Swapping residues in a minibinder against versican core protein

The target was versican core protein from Spirurina, possibly a single domain of it.

Target sequence: MVAVEWAIRENKDAGTAQQGGAHNYYDGAFLCAKLGATPASILNADEQYFVNTLVLASGGKAYWIGMRKVGNSYIWTDGSPVTYMNWRPTQPDGCCPPDVTCVLVNYHDAIGQWEDAGCVTIWRSPLYTVCKKPL

Starting binder sequence: MYEINAILKAGDKEFRLRFRTNVPRSDLSLAAKVAIKGIVRVVKEHGKKPDEIIIRIEEVEEQ

Here is the predicted structure of the unmutated complex.
């Protein structure tokens, strides 16, 4: 891979917010698509550190990544092999139905640990999305 | 070497960062760490947290 493009975005302007509302996974994926990108795969610890540092520098904390649960397995929506996982202890735990097939990072901390999450759940915290595009 | 291009957006304001680093071609992780340092410095200098950061890191020909 000779080039990579990344985008870190607050999901505030996705057009799905209600009265101080939060933005779901699909809002983030839509923003990535506008850049020709997808929600990011995280393939190793160095990449996790890079992404996490950028989100924190943006004033963000919790963010969506491109991992999805399909059946009993997790995949990257960009088609990358799953070579790295950084689940917070006790995660994934299937909380909280329905549709717990998305992955958030930093919901409880700021060190880049993952939790499974409802894709369309209304989240009250400011959420970001990390986008990745191989060039 | 790598060329790093970044755009940081804070509302209607836009800040751009462009430079090259002489990191070995096979070491994108190191190029990314250099990019992080540059971006963090720009954020501190302008005192505003961006709501969007776009970064391109690409290998370019050495002279």
């Amino acid at each position: 891979m000779v080039a990579v493009e990344w985008a870190i975005r607050e999901n505030k302007d996705a057009g799905t917010a209600q009265q101080g509302g939060a933005h779901n996974y699909y809002d983030g994926a839509f923003l990535c698509a506008k850049l020709g990108a997808t929600p990011a795969s995280i393939l190793n610890a160095d990449e996790q550190y890079f992404v996490n540092t950028l989100v924190l520098a943006s004033g963000g904390k919790a963010y969506w990544i491109g991992m999805r649960k399909v059946g009993n397995s997790y995949i990257w929506t960009d088609g990358s092999p799953v070579t790295y996982m950084n689940w917070r202890p006790t995660q994934p735990d299937g909380c909280c139905p329905p549709d717990v097939t998305c992955v958030l990072v930093n919901y409880h901390d700021a060190i880049g640990q993952w939790e499974d999450a409802g894709c369309v759940t209304i989240w009250r915290s400011p959420l970001y999305t990390v986008c990745k595009k191989p060039l | 070497m790598y060329e790093i291009n970044a755009i940081l957006k804070a509302g209607d304001k836009e800040f751009r960062l462009r430079f090259r680093t002489n990191v070995p071609r096979s070491d994108l992780s190191l190029a990314a760490k250099v990019a992080i340092k540059g971006i963090v410095r720009v954020v501190k200098e302008h005192g505003k947290k961006p709501d969007e950061i776009i970064i391109r890191i690409e290998e370019v020909e050495e002279q």

Every structure and every effect on binding described here came from computation, not from an experiment.

1. The first round made the swap E58R in the binder's third strand, where E58 lay against target A3. The swap was expected to leave affinity intact, so the starting design remained the reference, the design to beat. R58 still touched A3, and binder I57 picked up target W6. Alanine has no charge to pair with, which may explain why reversing the charge mattered little.

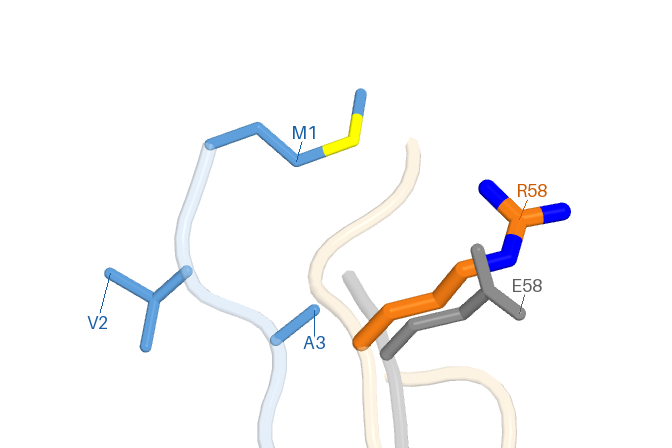
E58R beside target M1, V2 and A3, with the old side chain in gray, the new one in orange and target residues in blue, as in all the close-ups. These views use one predicted model apiece and draw its polar contacts as dashes; the text goes by what most predictions agree on, which may be fewer bonds.

2. K49I and R56H came together. Binder K49, in a loop, touched target S58 and G59, while R56, in the third strand, formed a salt bridge with target E5 and touched L135. The model predicted impaired binding, and the pair was dropped. No reliable pose emerged. Histidine is shorter than arginine and mostly uncharged, so it may have lost the bridge, but either swap could have been responsible.

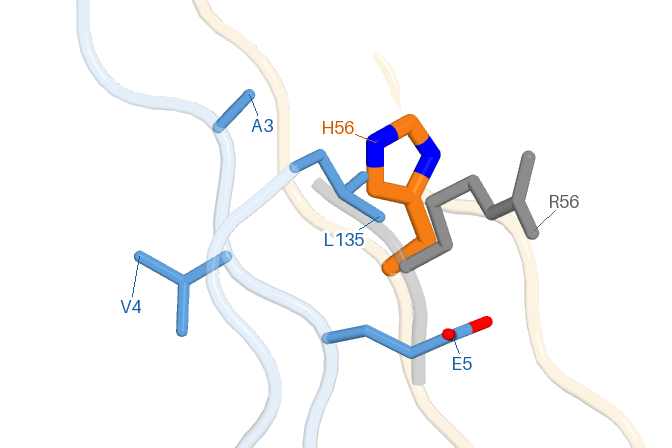
R56H with target A3, V4, E5 and L135.

3. P50D replaced a binder loop proline that rested on target S58. Modeling suggested that the binder lost much of its affinity, and the proline stayed. The variant could not be placed with confidence. Proline restricts the backbone, so it may have held the loop in shape just ahead of the third strand.

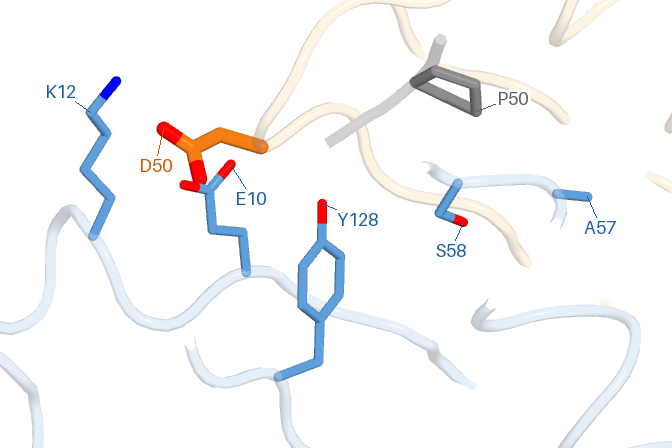
P50D, laid onto the earlier design's pose, with target E10, K12, A57, S58 and Y128.

4. This round combined I53W and R56D. Binder I53 touched target I8 and hydrogen-bonded to it backbone to backbone; R56 bridged to target E5. Carrying both swaps, the binder was predicted to interact far more weakly than the reference, and neither was kept. The pose was uncertain. Aspartate could have repelled E5, and tryptophan could have crowded the paired strands.

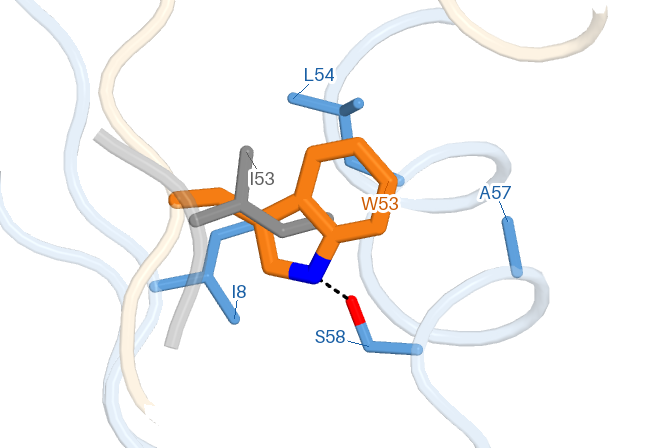
I53W with target I8, L54, A57 and S58.

5. I54Y and I55W changed neighbors in the binder's third strand. I54 touched target E5, while I55 shared a backbone hydrogen bond with target W6 and lay against target F50 and L54. In predicted binding, the pair was a step backward and was discarded. There was no dependable pose to inspect. Isoleucine favors strand geometry, and two large rings may have fitted this stretch poorly.

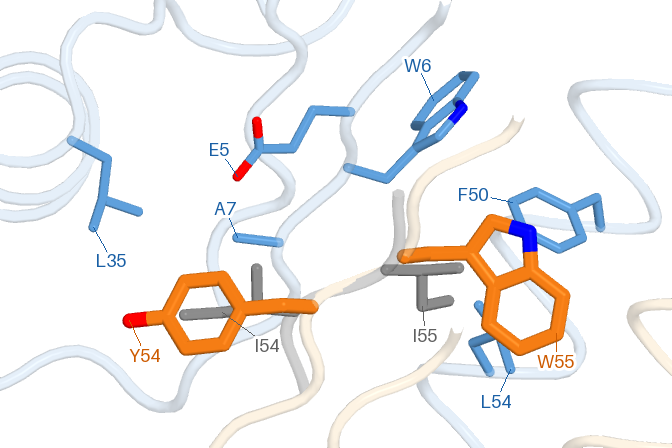
I54Y and I55W with target E5, W6, A7, L35, F50 and L54.

6. Next came E52R and I53M. Binder E52 formed a salt bridge with target R9, and I53 lay against target I8. Computed binding was neither helped nor hurt, and the reference stood. R52 still touched R9 despite their like charges. M53 kept the backbone bond to I8 but leaned on target L54 and S58, while binder I55 lost target F50. The bridge was apparently dispensable, unless methionine made up for it.

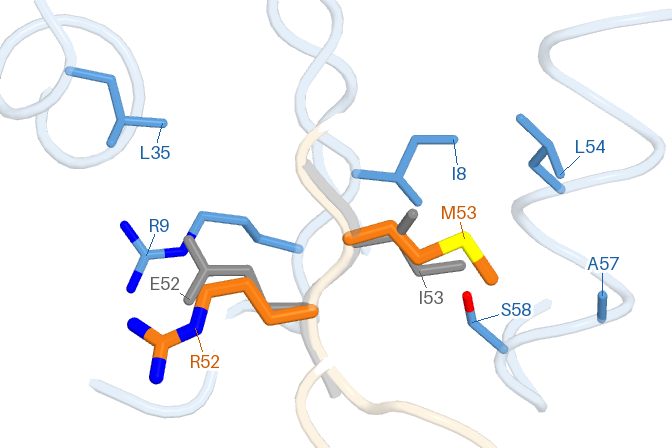
E52R and I53M with target I8, R9, L35, L54, A57 and S58.

7. I36F and E52W were tried together. I36, in the binder's helix, rested on target Y49, F50 and T53, and E52 bridged to target R9. The pair was expected to raise affinity and became the reference. F36 only grazed target A57, but W52 nestled against target A7, I8, R9, L31, L35 and C131. The helix contacts also changed, with binder L28 and A31 reaching target F50. Covering a largely nonpolar patch with tryptophan's broad ring plausibly outweighed the lost bridge, though the round did not separate the swaps.

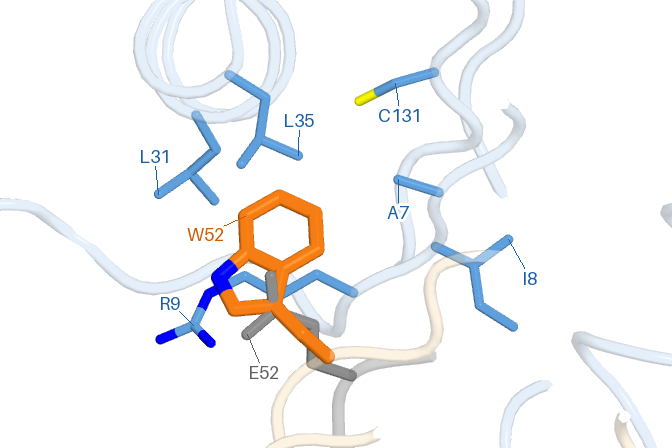
E52W with target A7, I8, R9, L31, L35 and C131.

8. I54Y was now made alone, at the binder position that had touched target E5 in the starting design. The model predicted severely impaired binding, and isoleucine stayed. No trustworthy pose was found. Tyrosine may have been too bulky beside the target strand, and could also have contributed to the loss in round 5.

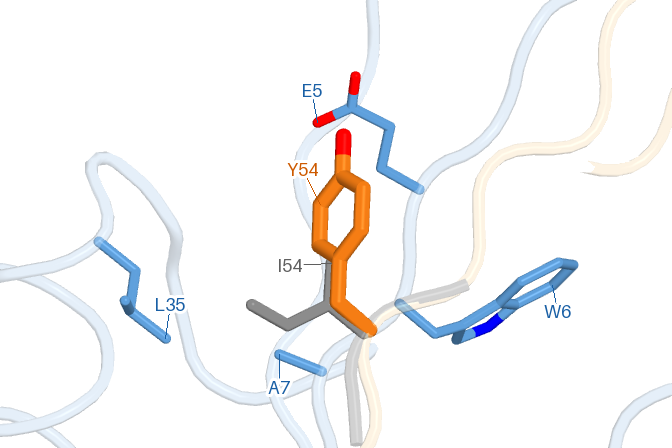
I54Y with target E5, W6, A7 and L35.

9. This round paired I39Q with R56I. Binder I39, in the helix, touched target A57, and R56 contacted target E5 and L135. Modeling suggested that the binder lost affinity, so both were set aside. Q39 moved to target S58. I56 still touched E5, but without the salt bridge or L135, and binder E59 lost its backbone bond to target V2. Removing arginine may have loosened this end of the strand, although Q39 could share the blame.

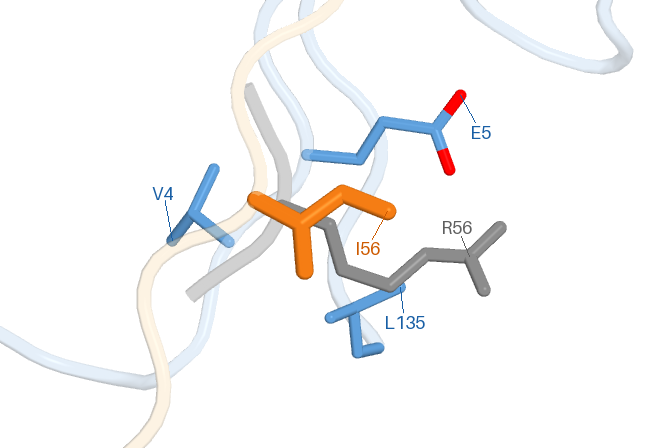
R56I with target V4, E5 and L135.

10. F36E and I55A each removed a hydrophobic side chain from the binder. F36 skimmed target A57, while I55 lay on target F50 and bonded to the backbone of target W6. With both, the modeled interaction was weaker than that of the reference, which was retained. E36 only brushed target T53 and A57. A55 kept the backbone bond but no longer reached F50, and binder E59 lost its bond to target V2. Reduced nonpolar contact was a likely cause.

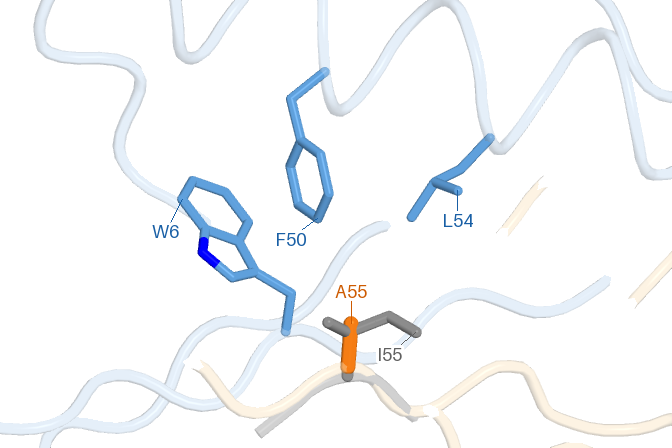
I55A with target W6, F50 and L54.

11. I4V and W52E came next. I4, in the binder's first strand, had no consistent target contact, whereas W52 covered the patch around target L31 and L35. In predicted binding, the pair fell behind the reference and was dropped. V4 also stayed off the interface. E52 recovered the bridge to target R9 but lost the rest of the patch, and the pose shifted. This supported the case for tryptophan, although V4 might have affected the binder's fold.

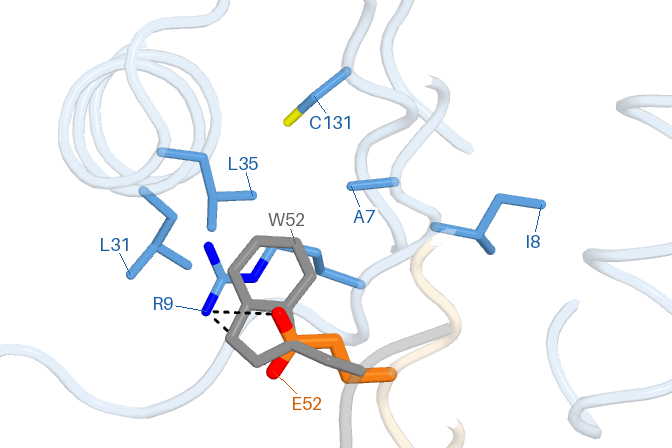
W52E with target A7, I8, R9, L31, L35 and C131.

12. N5T changed a first-strand binder residue with no lasting target contact, and F36I restored the original residue where F36 grazed target A57. Together they helped computed binding and were carried forward. T5 stayed off the target, I36 lightly touched target T53 and A57, and binder I54 gained target A7. These small changes did not clearly explain the gain, though threonine generally suits strands better than asparagine. The benefit in round 7 evidently did not need F36 to persist.

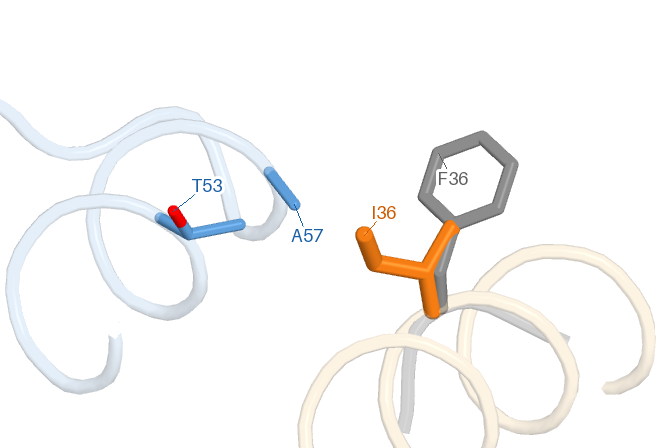
F36I with target T53 and A57.

13. I39M altered the binder helix where I39 lay against target A57. The swap was expected to raise affinity and gave the next reference. M39 itself made no persistent target contact. Instead, binder K37 reached target A57 and binder K49 formed a salt bridge with target E10, while binder A32 lost target F50. The benefit was probably indirect, perhaps from a change in how the helix and loop settled.

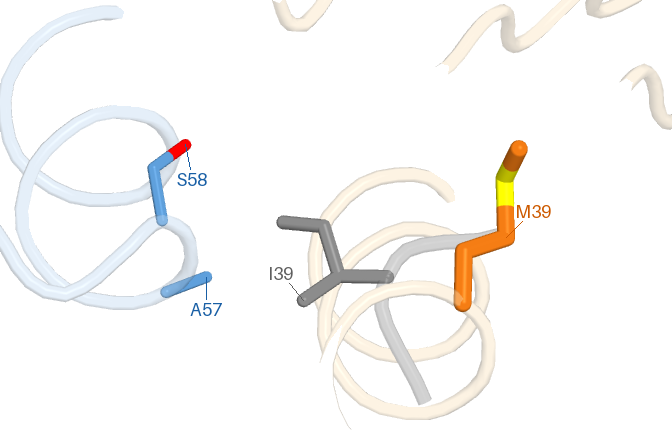
I39M with target A57 and S58.

14. K37E and D51Y were combined. Binder K37 rested on target A57, and D51, in the third strand, brushed target I8, R9 and E10. The model predicted impaired binding, and neither swap was kept. E37 hardly reached A57, while Y51 settled against R9. The shorter glutamate may have given up useful contact, but the two effects could not be separated.

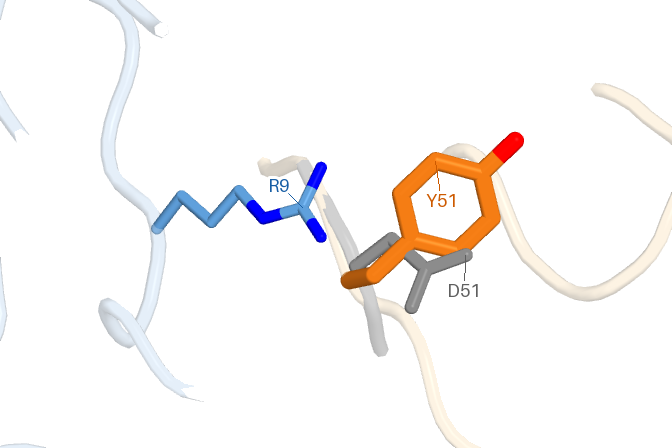
D51Y with target R9.

15. V40F and K49Y put rings in the binder's helix and loop. V40 just reached target A57, and K49 bridged to target E10. Modeling suggested a large loss of affinity, so the reference held. F40 found no stable contact, and Y49 lay on target S58 and G59 without the bridge. Binder S29 left target Y49 and F50 as binder L28 and A31 moved onto F50. Both the missing charge pair and the rearranged helix may have contributed.

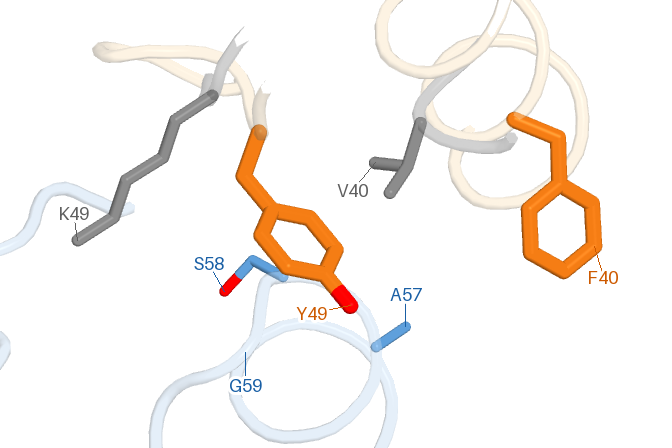
K49Y and V40F with target A57, S58 and G59, the old binder laid onto the new pose.

16. This round joined R25V to I55W. Binder R25, in the helix, grazed target M1 and V2, while I55 touched target L54 and bonded to the backbone of W6. Carrying these swaps, the binder was predicted to interact more weakly than the reference, and they were discarded. V25 rested on M1, and W55 added target F50 while keeping the earlier contacts. The contacts did not explain the loss, a reminder that touching more need not mean fitting better.

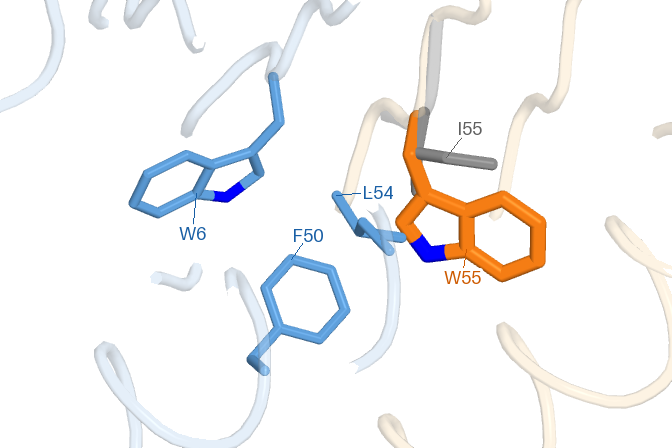
I55W with target W6, F50 and L54.

17. I57L and E58D changed the far end of the binder's third strand. I57 touched target V2 and F50 and bonded to the backbone of target A3; E58 lay on target L135. In predicted binding, the pair was a long step backward and was dropped. L57 kept F50 but bonded to target V4 instead, and D58 only skimmed target M1 and A3. Binder Y2 lost target V2, and binder R56 lost its bridge to target E5, suggesting that the strand's alignment had been disturbed.

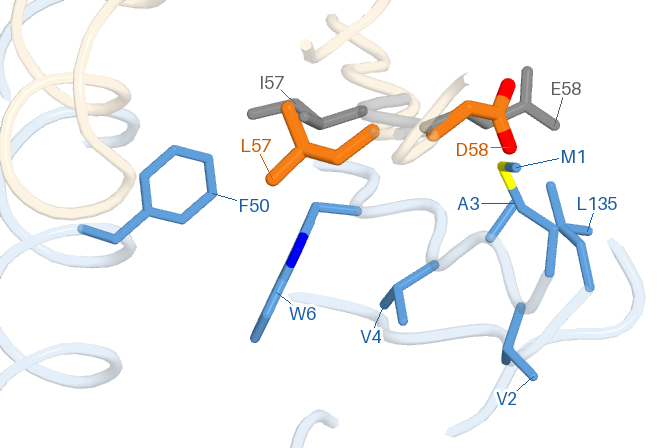
I57L and E58D with target M1, V2, A3, V4, W6, F50 and L135.

18. I57L was then made alone, replacing the binder isoleucine that touched target V2 and F50. It hurt computed binding and was not kept. L57 lost both side-chain contacts, and its backbone bond again moved from target A3 to V4. Isoleucine's branch next to the backbone probably suited this spot better. The drop was smaller than in round 17, implying that E58D had added to that loss.

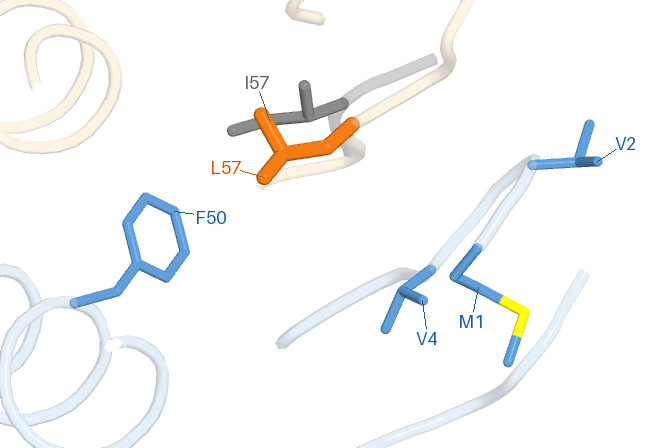
I57L with target M1, V2, V4 and F50.

19. I36M changed the binder helix where I36 rested on target L54 and A57. The swap was expected to lower affinity sharply, and isoleucine stayed. M36 kept both contacts and added target S58, while binder K37 lost target A57 and binder I55 gained target F50. The long, flexible methionine may have seated the helix less well, but the contacts hardly accounted for so large a drop.

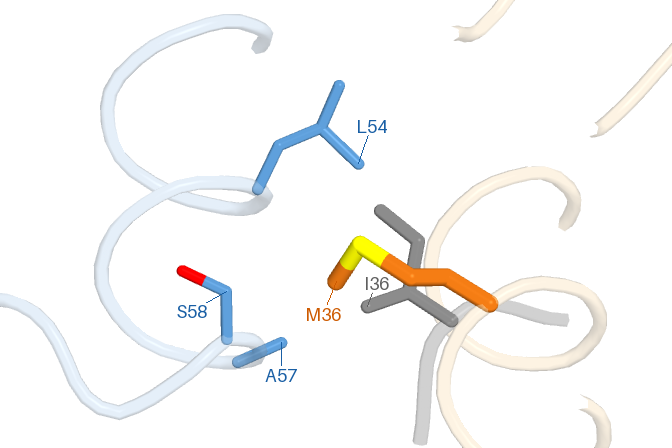
I36M with target L54, A57 and S58.

The best design was the reference from round 13, carrying N5T, I39M and E52W. It was predicted to bind far better than the starting design, with a confidently modeled interface.

Final binder sequence: MYEITAILKAGDKEFRLRFRTNVPRSDLSLAAKVAIKGMVRVVKEHGKKPDWIIIRIEEVEEQ

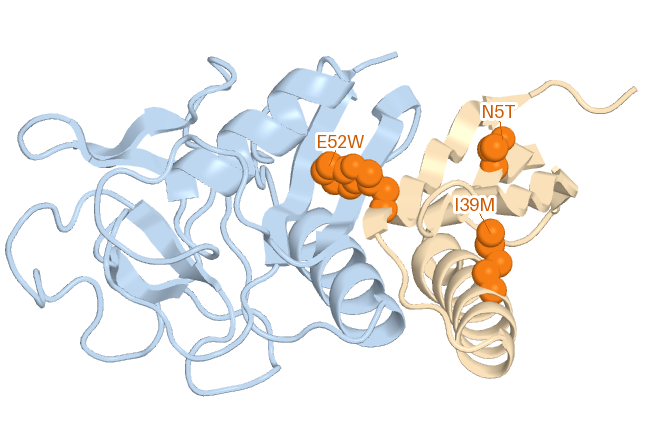
The final complex, with the target in pale blue, the binder in pale orange and side chains that differ from the start as orange spheres.

The predictions favored a binder whose third strand paired with the target's first strand, through backbone bonds from binder I53, I55 and I57 to target I8, W6 and A3. Tryptophan at binder position 52 covered target A7, I8, R9, L31, L35 and C131, and appeared more valuable than a salt bridge to R9. Isoleucine was preferred at 54 and 57, with weaker evidence at 55, and proline at 50. Long, positive side chains at 49 and 56 suited target E10 and E5, although both were only ever replaced alongside other swaps.

In the binder's helix, S29, K33, I36 and K37 lay along the target helix from Y49 to A57. The predictions favored compact isoleucine at 36, and methionine at 39 despite its lack of steady contact. They argued against P50D, I54Y, I57L and I36M, each tested alone. Less firmly, they argued against tryptophan at 53 or 55, alanine at 55, aspartate at 58, and removing the positive charges at 49 and 56.